A methionine on one helix of a winged helix-turn-helix transcriptional regulator from Natronococcus lies at the center of this site, flanked by tyrosines, histidines and acidic side chains. The binder is a 63-residue miniprotein with two helices. None of these designs has been made or assayed: structures and binding effects alike are computed.

Target: MSGDVRGFLWKKGSIRMVCEMGYNGSRFNELDDALDISQGTLTKRLKRAEYLSLVDTEVVDGEKGKSHAYILTNRGRYLLMNMEHIGLVHYHYELRDARKGFDDARDNVLDTIVDGYEEMDKKYADDEFIPIAPTLYTTTDPAKEEQGRVDKDE

Starting binder: MLTLDEAFDLLRDASNKLNRRRREIRADPSLTPEEKREAIDEAHAGYQAFYSRVRDYVNALLR

The two are predicted to dock like this:
């Protein structure tokens, strides 16, 4: 691998971006949704990958209104193939699956806390303990936050 | 003899077939979590056998 490709792979999100594109390619919004990096960082990675001839931008299906798809060139596919050989693709998907498991477990913990709180309310109904009404667990959309320190270029 | 493009198209098709099979397994309510894990591992092993042959072919093309 050339030093230019090595430098690219060291940048935050580069390896995972290539893994997510895979052999099918992806649109920007699909990559943005799948990767935990800022849109500005993703744009920089895509531009660098295009400069290195690892990625191309095409409208492959001929849809009117130009839908940009980012695909791997043969140079990019060779990189992906070697990343798969050494296990990076496997580890990428393990990390993604672990994140989904974490999110699912987090949701279950919230349910478990509610259930446990209901049991405590039943046990201490005549104590000075005041039960929490179920509406106190109303879902609030968590704000998705991208901090600059996480997405700084190296 | 396959071209480099055709070899990578084979990897794309195999990867897509594996991903469809994974989605089917994950969506199957008749399987326990352990049964799903075992079925996914078996599907992945089949893909890896095919992947390895294509990788060897690509490396031979580049020599």
């Amino acid at each position: 691998m050339s030093g230019d490709v090595r430098g690219f792979l060291w940048k935050k999100g580069s390896i995972r971006m290539v893994c997510e594109m895979g052999y099918n390619g992806s649109r920007f919004n699909e990559l943005d949704d799948a990767l935990d990096i800022s849109q500005g960082t993703l744009t920089k990675r895509l531009k660098r990958a295009e400069y290195l001839s690892l990625v191309d931008t095409e409208v492959v299906d001929g849809e009117k209104g130009k839908s940009h798809a980012y695909i791997l060139t043969n140079r990019g596919r060779y990189l992906l193939m070697n990343m798969e050989h050494i296990g990076l693709v496997h580890y990428h998907y393990e990390l993604r699956d672990a994140r989904k498991g974490f999110d699912d477990a987090r949701d279950n913990v919230l349910d478990t806390i509610v259930d446990g709180y209901e049991e405590m309310d039943k046990k201490y109904a005549d104590d000075e303990f005041i039960p929490i009404a179920p509406t106190l667990y109303t879902t609030t959309d968590p704000a998705k936050e991208e901090q600059g320190r996480v997405d700084k270029d190296e | 003899m396959l071209t480099l493009d055709e070899a990578f198209d084979l990897l794309r098709d195999a990867s897509n077939k594996l991903n469809r099979r994974r989605r089917e397994i994950r969506a199957d309510p008749s399987l326990t979590p352990e049964e799903k894990r075992e079925a996914i591992d078996e599907a992945h092993a089949g893909y890896q056998a095919f992947y390895s042959r294509v990788r060897d072919y690509v490396n031979a093309l580049l020599r």

Binder Phe8 and Leu11 on helix 1 and Tyr51, Arg55 and Val58 on helix 2 surround that methionine, target Met81. Each mutant is built on and compared with the baseline, the best design so far. All changes are in the binder.

The first mutant is Met1Gly/Asp41Thr/Arg55Leu. Met1, in a loop, and Asp41, on helix 2, make no lasting target contact, while Arg55 lies against target Met81 and hydrogen-bonds to His85. Owing to these changes, the modelled complex strengthens, and the mutant becomes the baseline. Gly1 stays free, Thr41 hydrogen-bonds to target Glu94, and Leu55 covers Met81, Asn82 and His85. Removing an acid near Glu94 may help, but no change can be credited alone.

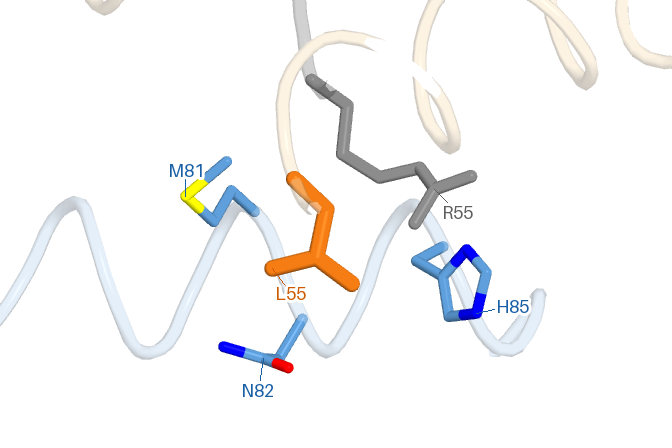
Arg55Leu beside target Met81, Asn82 and His85, with the old side chain gray, the new one orange and target residues blue. Here and below, any dashes link polar atoms that lie close in one sampled model; the text follows the consensus of the predictions, so the two can differ.

Leu4Lys/Arg26Asn/Arg37Glu alters both helices. Leu4 rests on target Asn74, while Arg26 and Arg37 form salt bridges with target Asp97 and Glu94, respectively. This mutant is one to drop, predicted to bind far worse. It has no reliable placement on the target. Removing both arginines and pointing an acid at Glu94 plausibly spoils the charge match.

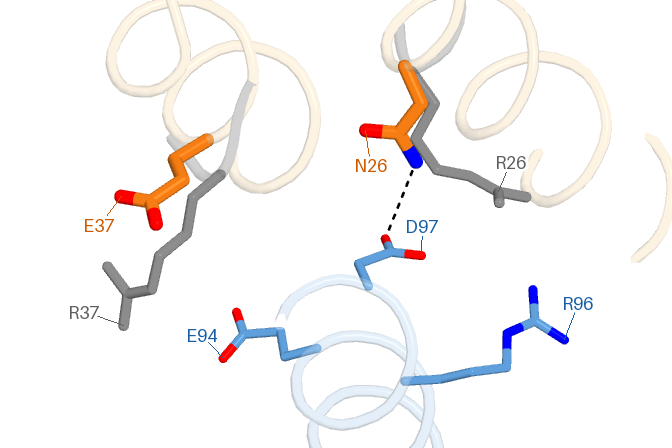
Arg26Asn and Arg37Glu with target Glu94, Arg96 and Asp97.

Leu4Gly/Gln48Trp replaces the same leucine and a helix 2 glutamine that hydrogen-bonds to the backbone of target His85. Predicted binding afterward is far weaker, with no trustworthy bound structure to inspect. Glycine may loosen helix 1, and tryptophan may be too large for the glutamine's place.

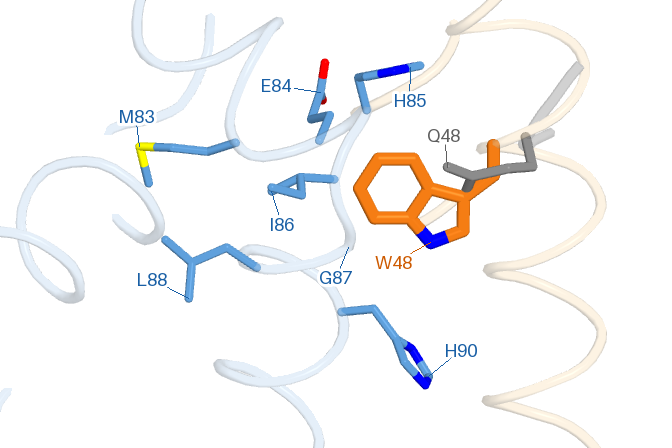
Gln48Trp, overlaid on the baseline's pose, near target Glu84, His85, Gly87 and His90.

Next the binder is changed by Asn19His/Thr41Asp/His44Tyr. Asn19 on helix 1 grazes target Tyr93, Thr41 bonds to target Glu94, and His44 on helix 2 leans on target His90. What follows is a predicted impairment of binding. His19 now lies against Tyr93, Tyr44 keeps the His90 contact and bonds to the target's Glu84 backbone, and Asp41 bonds to His90. Asp41 also sits near Glu94, where repulsion may outweigh these additions.

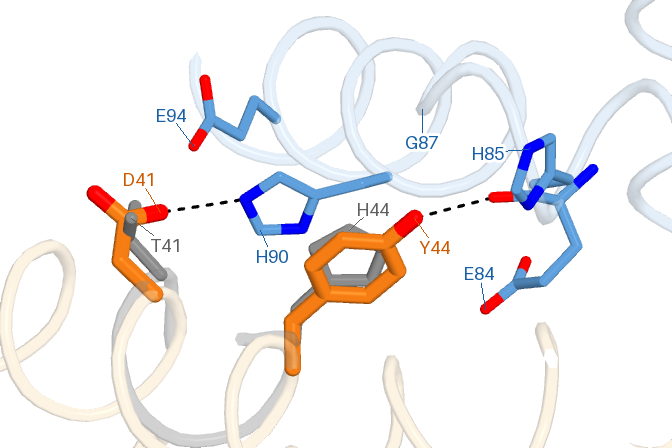
His44Tyr and Thr41Asp among target Glu84, His90 and Glu94.

Phe8Gln/Ile40Ser/Leu55Trp involves a ring nestled among target Asn74, Arg77, Tyr78 and Met81, a helix 2 isoleucine skimming target His90 and Asp97, and the leucine over Met81, Asn82 and His85. The mutant shows greatly reduced binding in the prediction. Its position on the target is uncertain, but losing the ring's nonpolar surface or crowding position 55 could each be responsible.

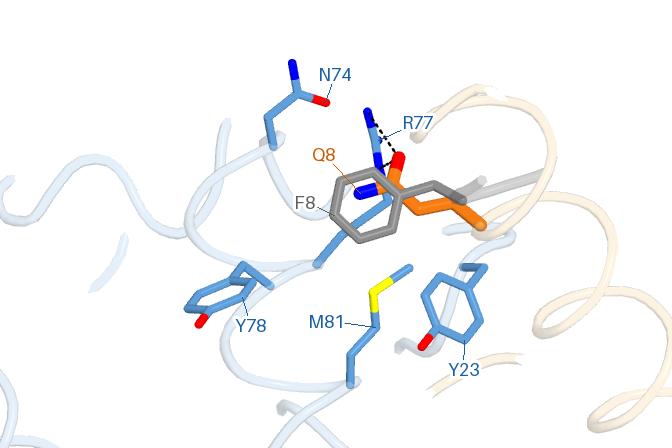
Phe8Gln with target Tyr23, Asn74, Arg77, Tyr78 and Met81.

Ile40Lys changes only that isoleucine at the fringe of target His90 and Asp97. Applied to the baseline, it is predicted to favor binding and is carried forward. Lys40 forms salt bridges with target Glu94 and Asp97, suggesting that its long, positively charged side chain suits this acidic patch.

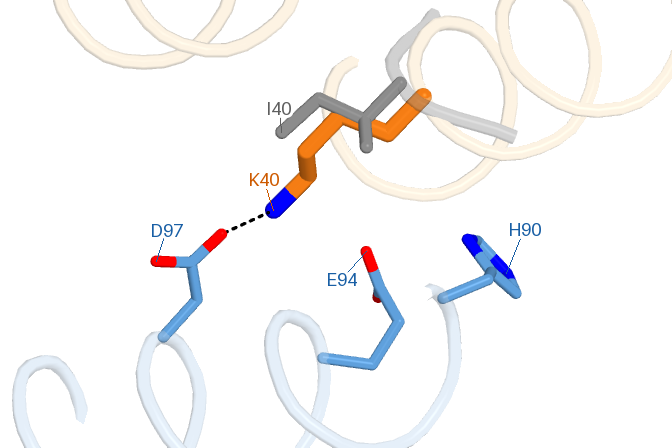
Ile40Lys beside target His90, Glu94 and Asp97.

Tyr51His puts a smaller ring where the tyrosine rests on target Glu84. With this change the computed complex weakens. His51 fits against target Met81, Glu84 and His85, hydrogen-bonding to Glu84 and the Met81 backbone, and binder Tyr47 also engages Glu84. However, binder Lys40 loses its bridge to Glu94 and Gln48 its bond to the His85 backbone, so the local gains may carry a cost elsewhere.

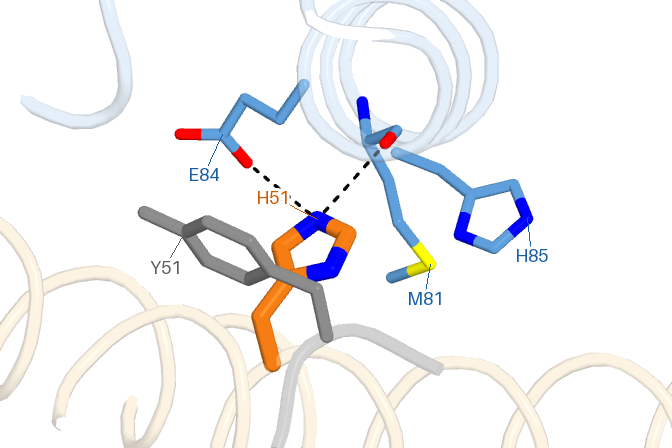
Tyr51His with target Met81, Glu84 and His85.

Leu55Tyr brings an aromatic ring to the spot where leucine meets target Met81 and His85. The mutant is discarded, as it is expected to bind far worse. Tyr55 touches the same partners, but on helix 1, Ser15 leaves target Tyr23 and Arg22 leaves target Tyr93. The rigid, bulky ring may shift the whole binder.

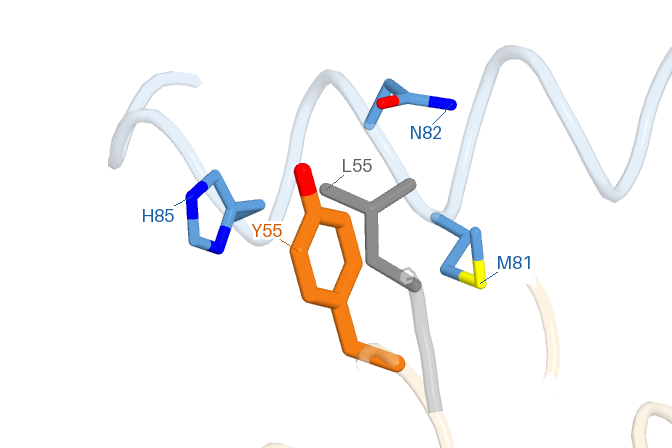
Leu55Tyr next to target Met81, Asn82 and His85.

In Asn16Glu/His44Tyr/Leu55Ile, the outgoing helix 1 asparagine hydrogen-bonds to target Asn24, the histidine touches target His90, and the leucine covers Met81 and His85. Computed binding after these changes is much weaker. All those contacts survive, and Tyr44 adds bonds to the backbone of target Glu84 and Gly87. Binder Val58 slips off target Tyr78, but the contacts hardly explain so large a loss.

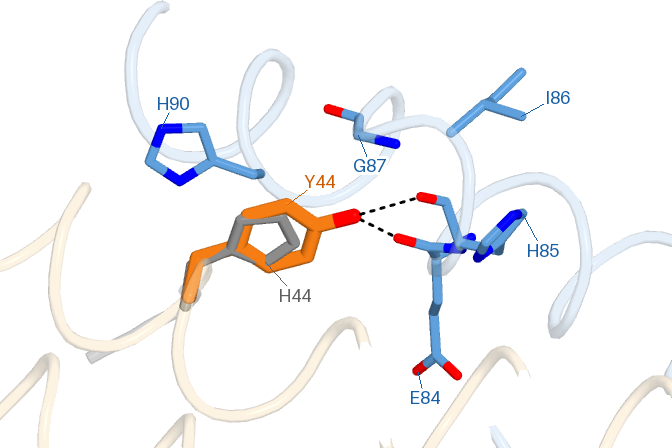
His44Tyr near target Glu84, Gly87 and His90.

Leu11Arg/Tyr51Asn replaces a leucine lying against target Tyr23 and Met81, along with the tyrosine on target Glu84. The predicted result is severely impaired binding. Arg11 keeps the leucine's partners and gains a salt bridge to Glu84, while Asn51 holds no contact and binder Leu4 leaves target Asn74. The bridge probably cannot repay the lost packing and the placement of a charge beside Met81.

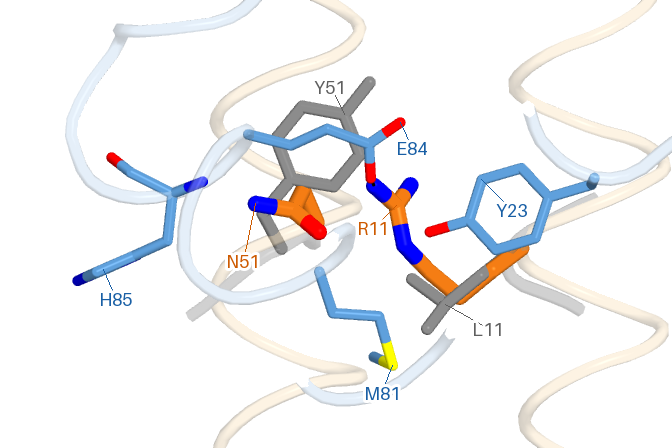
Leu11Arg and Tyr51Asn with target Tyr23, Met81, Glu84 and His85.

Arg37Asn shortens and neutralizes a helix 2 residue that, in this baseline, only brushes target Glu94. The mutant shows sharply reduced predicted binding. Asn37 also brushes Glu94, and binder Arg22 gains a salt bridge to it, so direct contacts do not account for the result. Longer-range attraction between Arg37 and the acidic patch may matter.

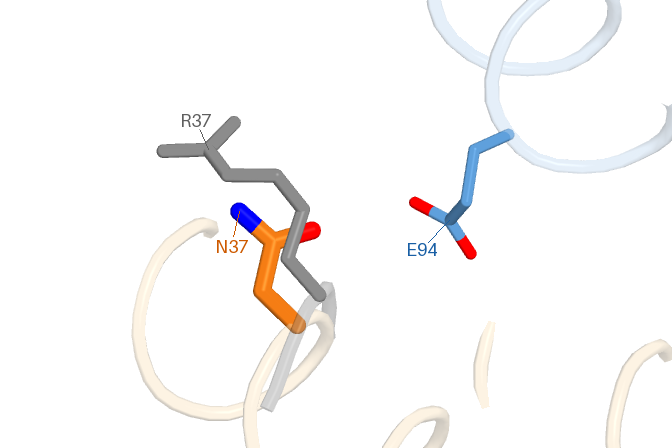
Arg37Asn beside target Glu94.

Arg26Ala/Tyr51Leu/Ser52Asp replaces a helix 1 arginine paired with target Asp97 but close to target Arg96, the tyrosine on Glu84, and a helix 2 serine bonded to target His85. The set is roughly neutral for modelled binding, and the baseline stays. Ala26 makes no lasting contact, Leu51 lies against Glu84 and His85, and Asp52 keeps the serine's bond. Losing the arginine removes both attraction and repulsion, which may cancel.

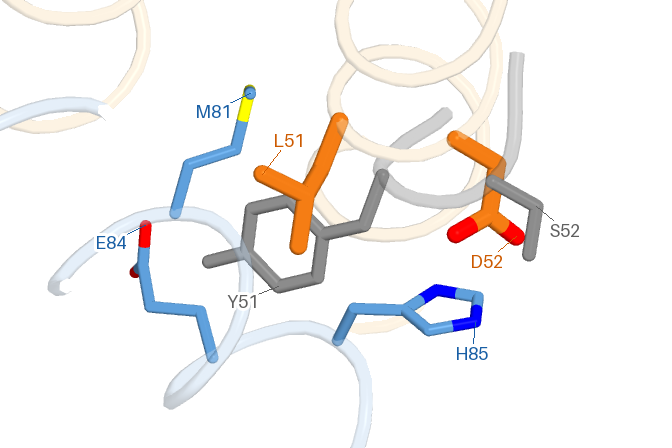
Tyr51Leu and Ser52Asp with target Met81, Glu84 and His85.

Tyr51His/Leu55Arg changes neighbors one helical turn apart, the tyrosine on target Glu84 and the leucine on Met81 and His85. Owing to this pair, the predicted complex strengthens, giving a new baseline. His51 again bonds to Glu84 and the Met81 backbone, while Arg55 lies along Met81 and His85 and hydrogen-bonds to target Asn82. Tyr51His alone is unfavorable on the same background, so restoring arginine makes the difference. Its flexible stem and polar tip may suit a histidine neighbor better than leucine does.

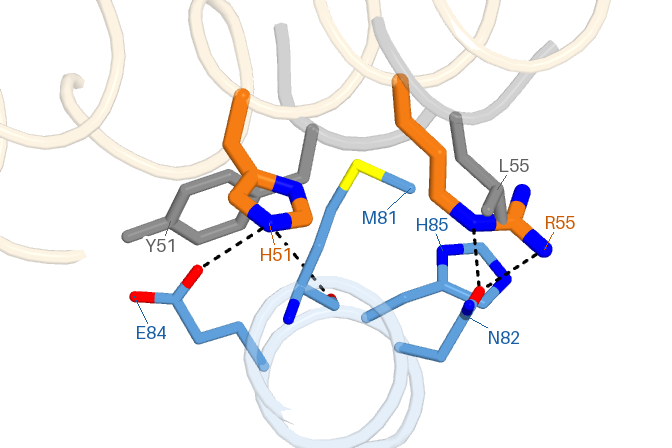
Tyr51His and Leu55Arg among target Met81, Asn82, Glu84 and His85.

Arg12His shortens a helix 1 side chain lying across target Tyr23 and Asn24. The mutant is set aside, with worse predicted binding. His12 retains both partners and adds a hydrogen bond to Asn24, so the contacts offer no clear cause. Arginine's reach or charge may be useful on this target loop.

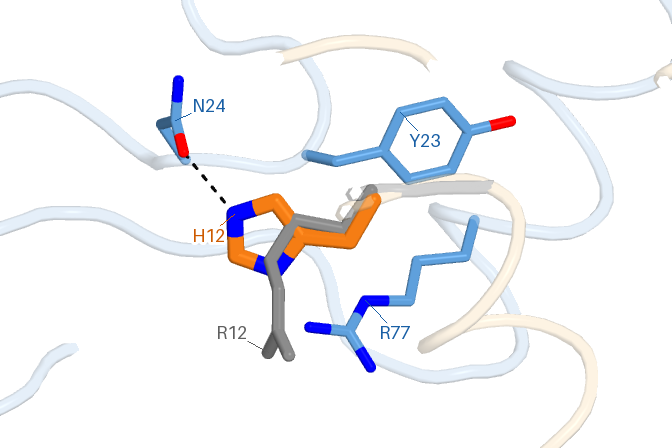
Arg12His with target Tyr23, Asn24 and Arg77.

Phe8Thr puts a small polar residue in place of the ring among target Asn74, Arg77, Tyr78 and Met81. Binding afterward is computed to be far weaker. Thr8 reaches only Arg77, and binder Asp5 loses its hydrogen bond to Asn74. This single change suggests that the hollow needs a large nonpolar group, consistent with the earlier mutant containing Phe8Gln.

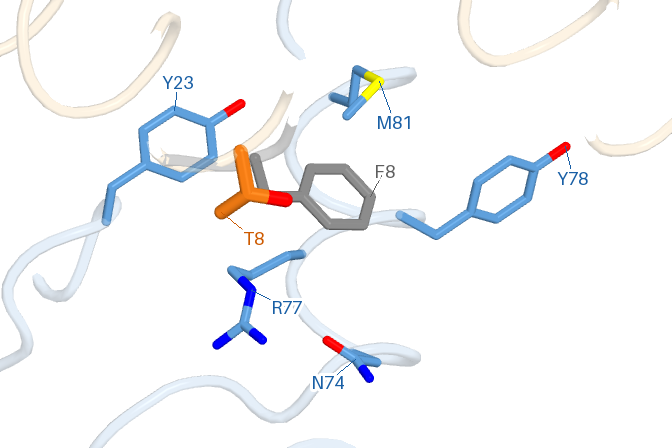
Phe8Thr among target Tyr23, Asn74, Arg77, Tyr78 and Met81.

The binder is then changed by Ala7Leu/Arg26Ala/Lys40Ile. In this baseline, Ala7 and Arg26 on helix 1 have no persistent target partner, and Lys40 bridges only to target Asp97. Enhanced binding is predicted to follow, and the changes are kept. Leu7 and Ala26 stay clear of the target, Ile40 just reaches Asp97, and binder Val58 settles against target Tyr78. Leucine and alanine may stabilize the binder's helices, though the contacts explain little and no change is isolated.

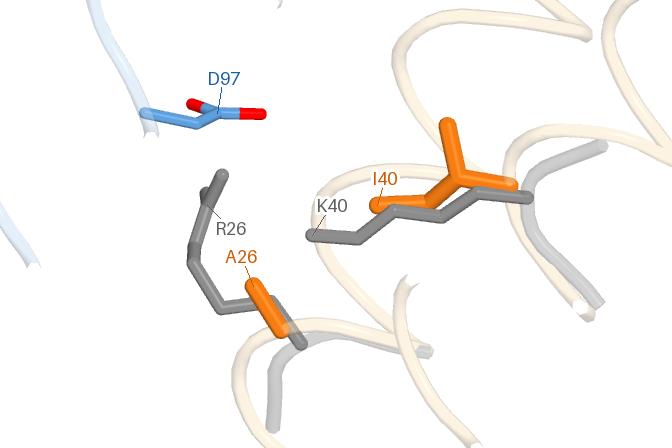
Lys40Ile and Arg26Ala near target Asp97.

This mutant is the best design overall, with a confidently modelled interface and far better predicted binding than the start. It carries Met1Gly/Ala7Leu/Arg26Ala/Asp41Thr/Tyr51His, positions 40 and 55 having returned to their original residues.

Final binder: GLTLDELFDLLRDASNKLNRRRREIAADPSLTPEEKREAITEAHAGYQAFHSRVRDYVNALLR

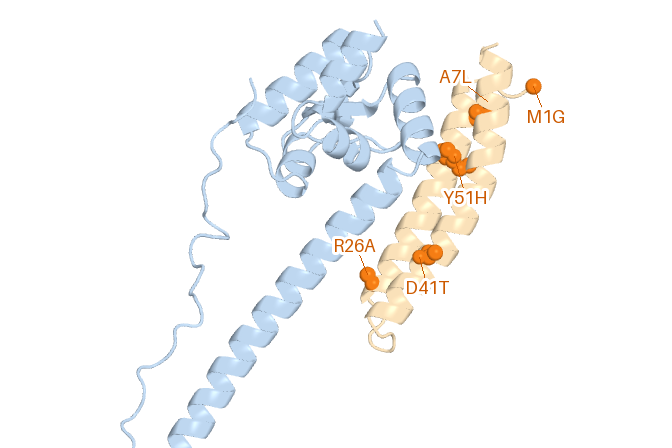
The whole final complex, with the target pale blue, the binder pale orange and side chains that differ from the start as orange spheres.

The predictions favor a nonpolar core around target Met81 and Tyr78, built from a large ring at binder position 8 with Leu11, Val58 and Leu62. Beside it, they favor His51 together with Arg55, which hydrogen-bond across target Asn82, Glu84 and His85, supported by binder Tyr47. At the edges, they prefer arginine to histidine at position 12, against target Tyr23 and Asn24, and arginine to asparagine at 37, near target Glu94. Lysine at 40 helps in one background but is dispensable in the final one.

They disfavor small or polar residues at 8, bulky aromatics at 55, and His51 paired with Leu55. Less certainly, since these appear only in combinations, they also disfavor replacing Leu4, a charge at 11, tyrosine at 44, and acids facing target Glu94.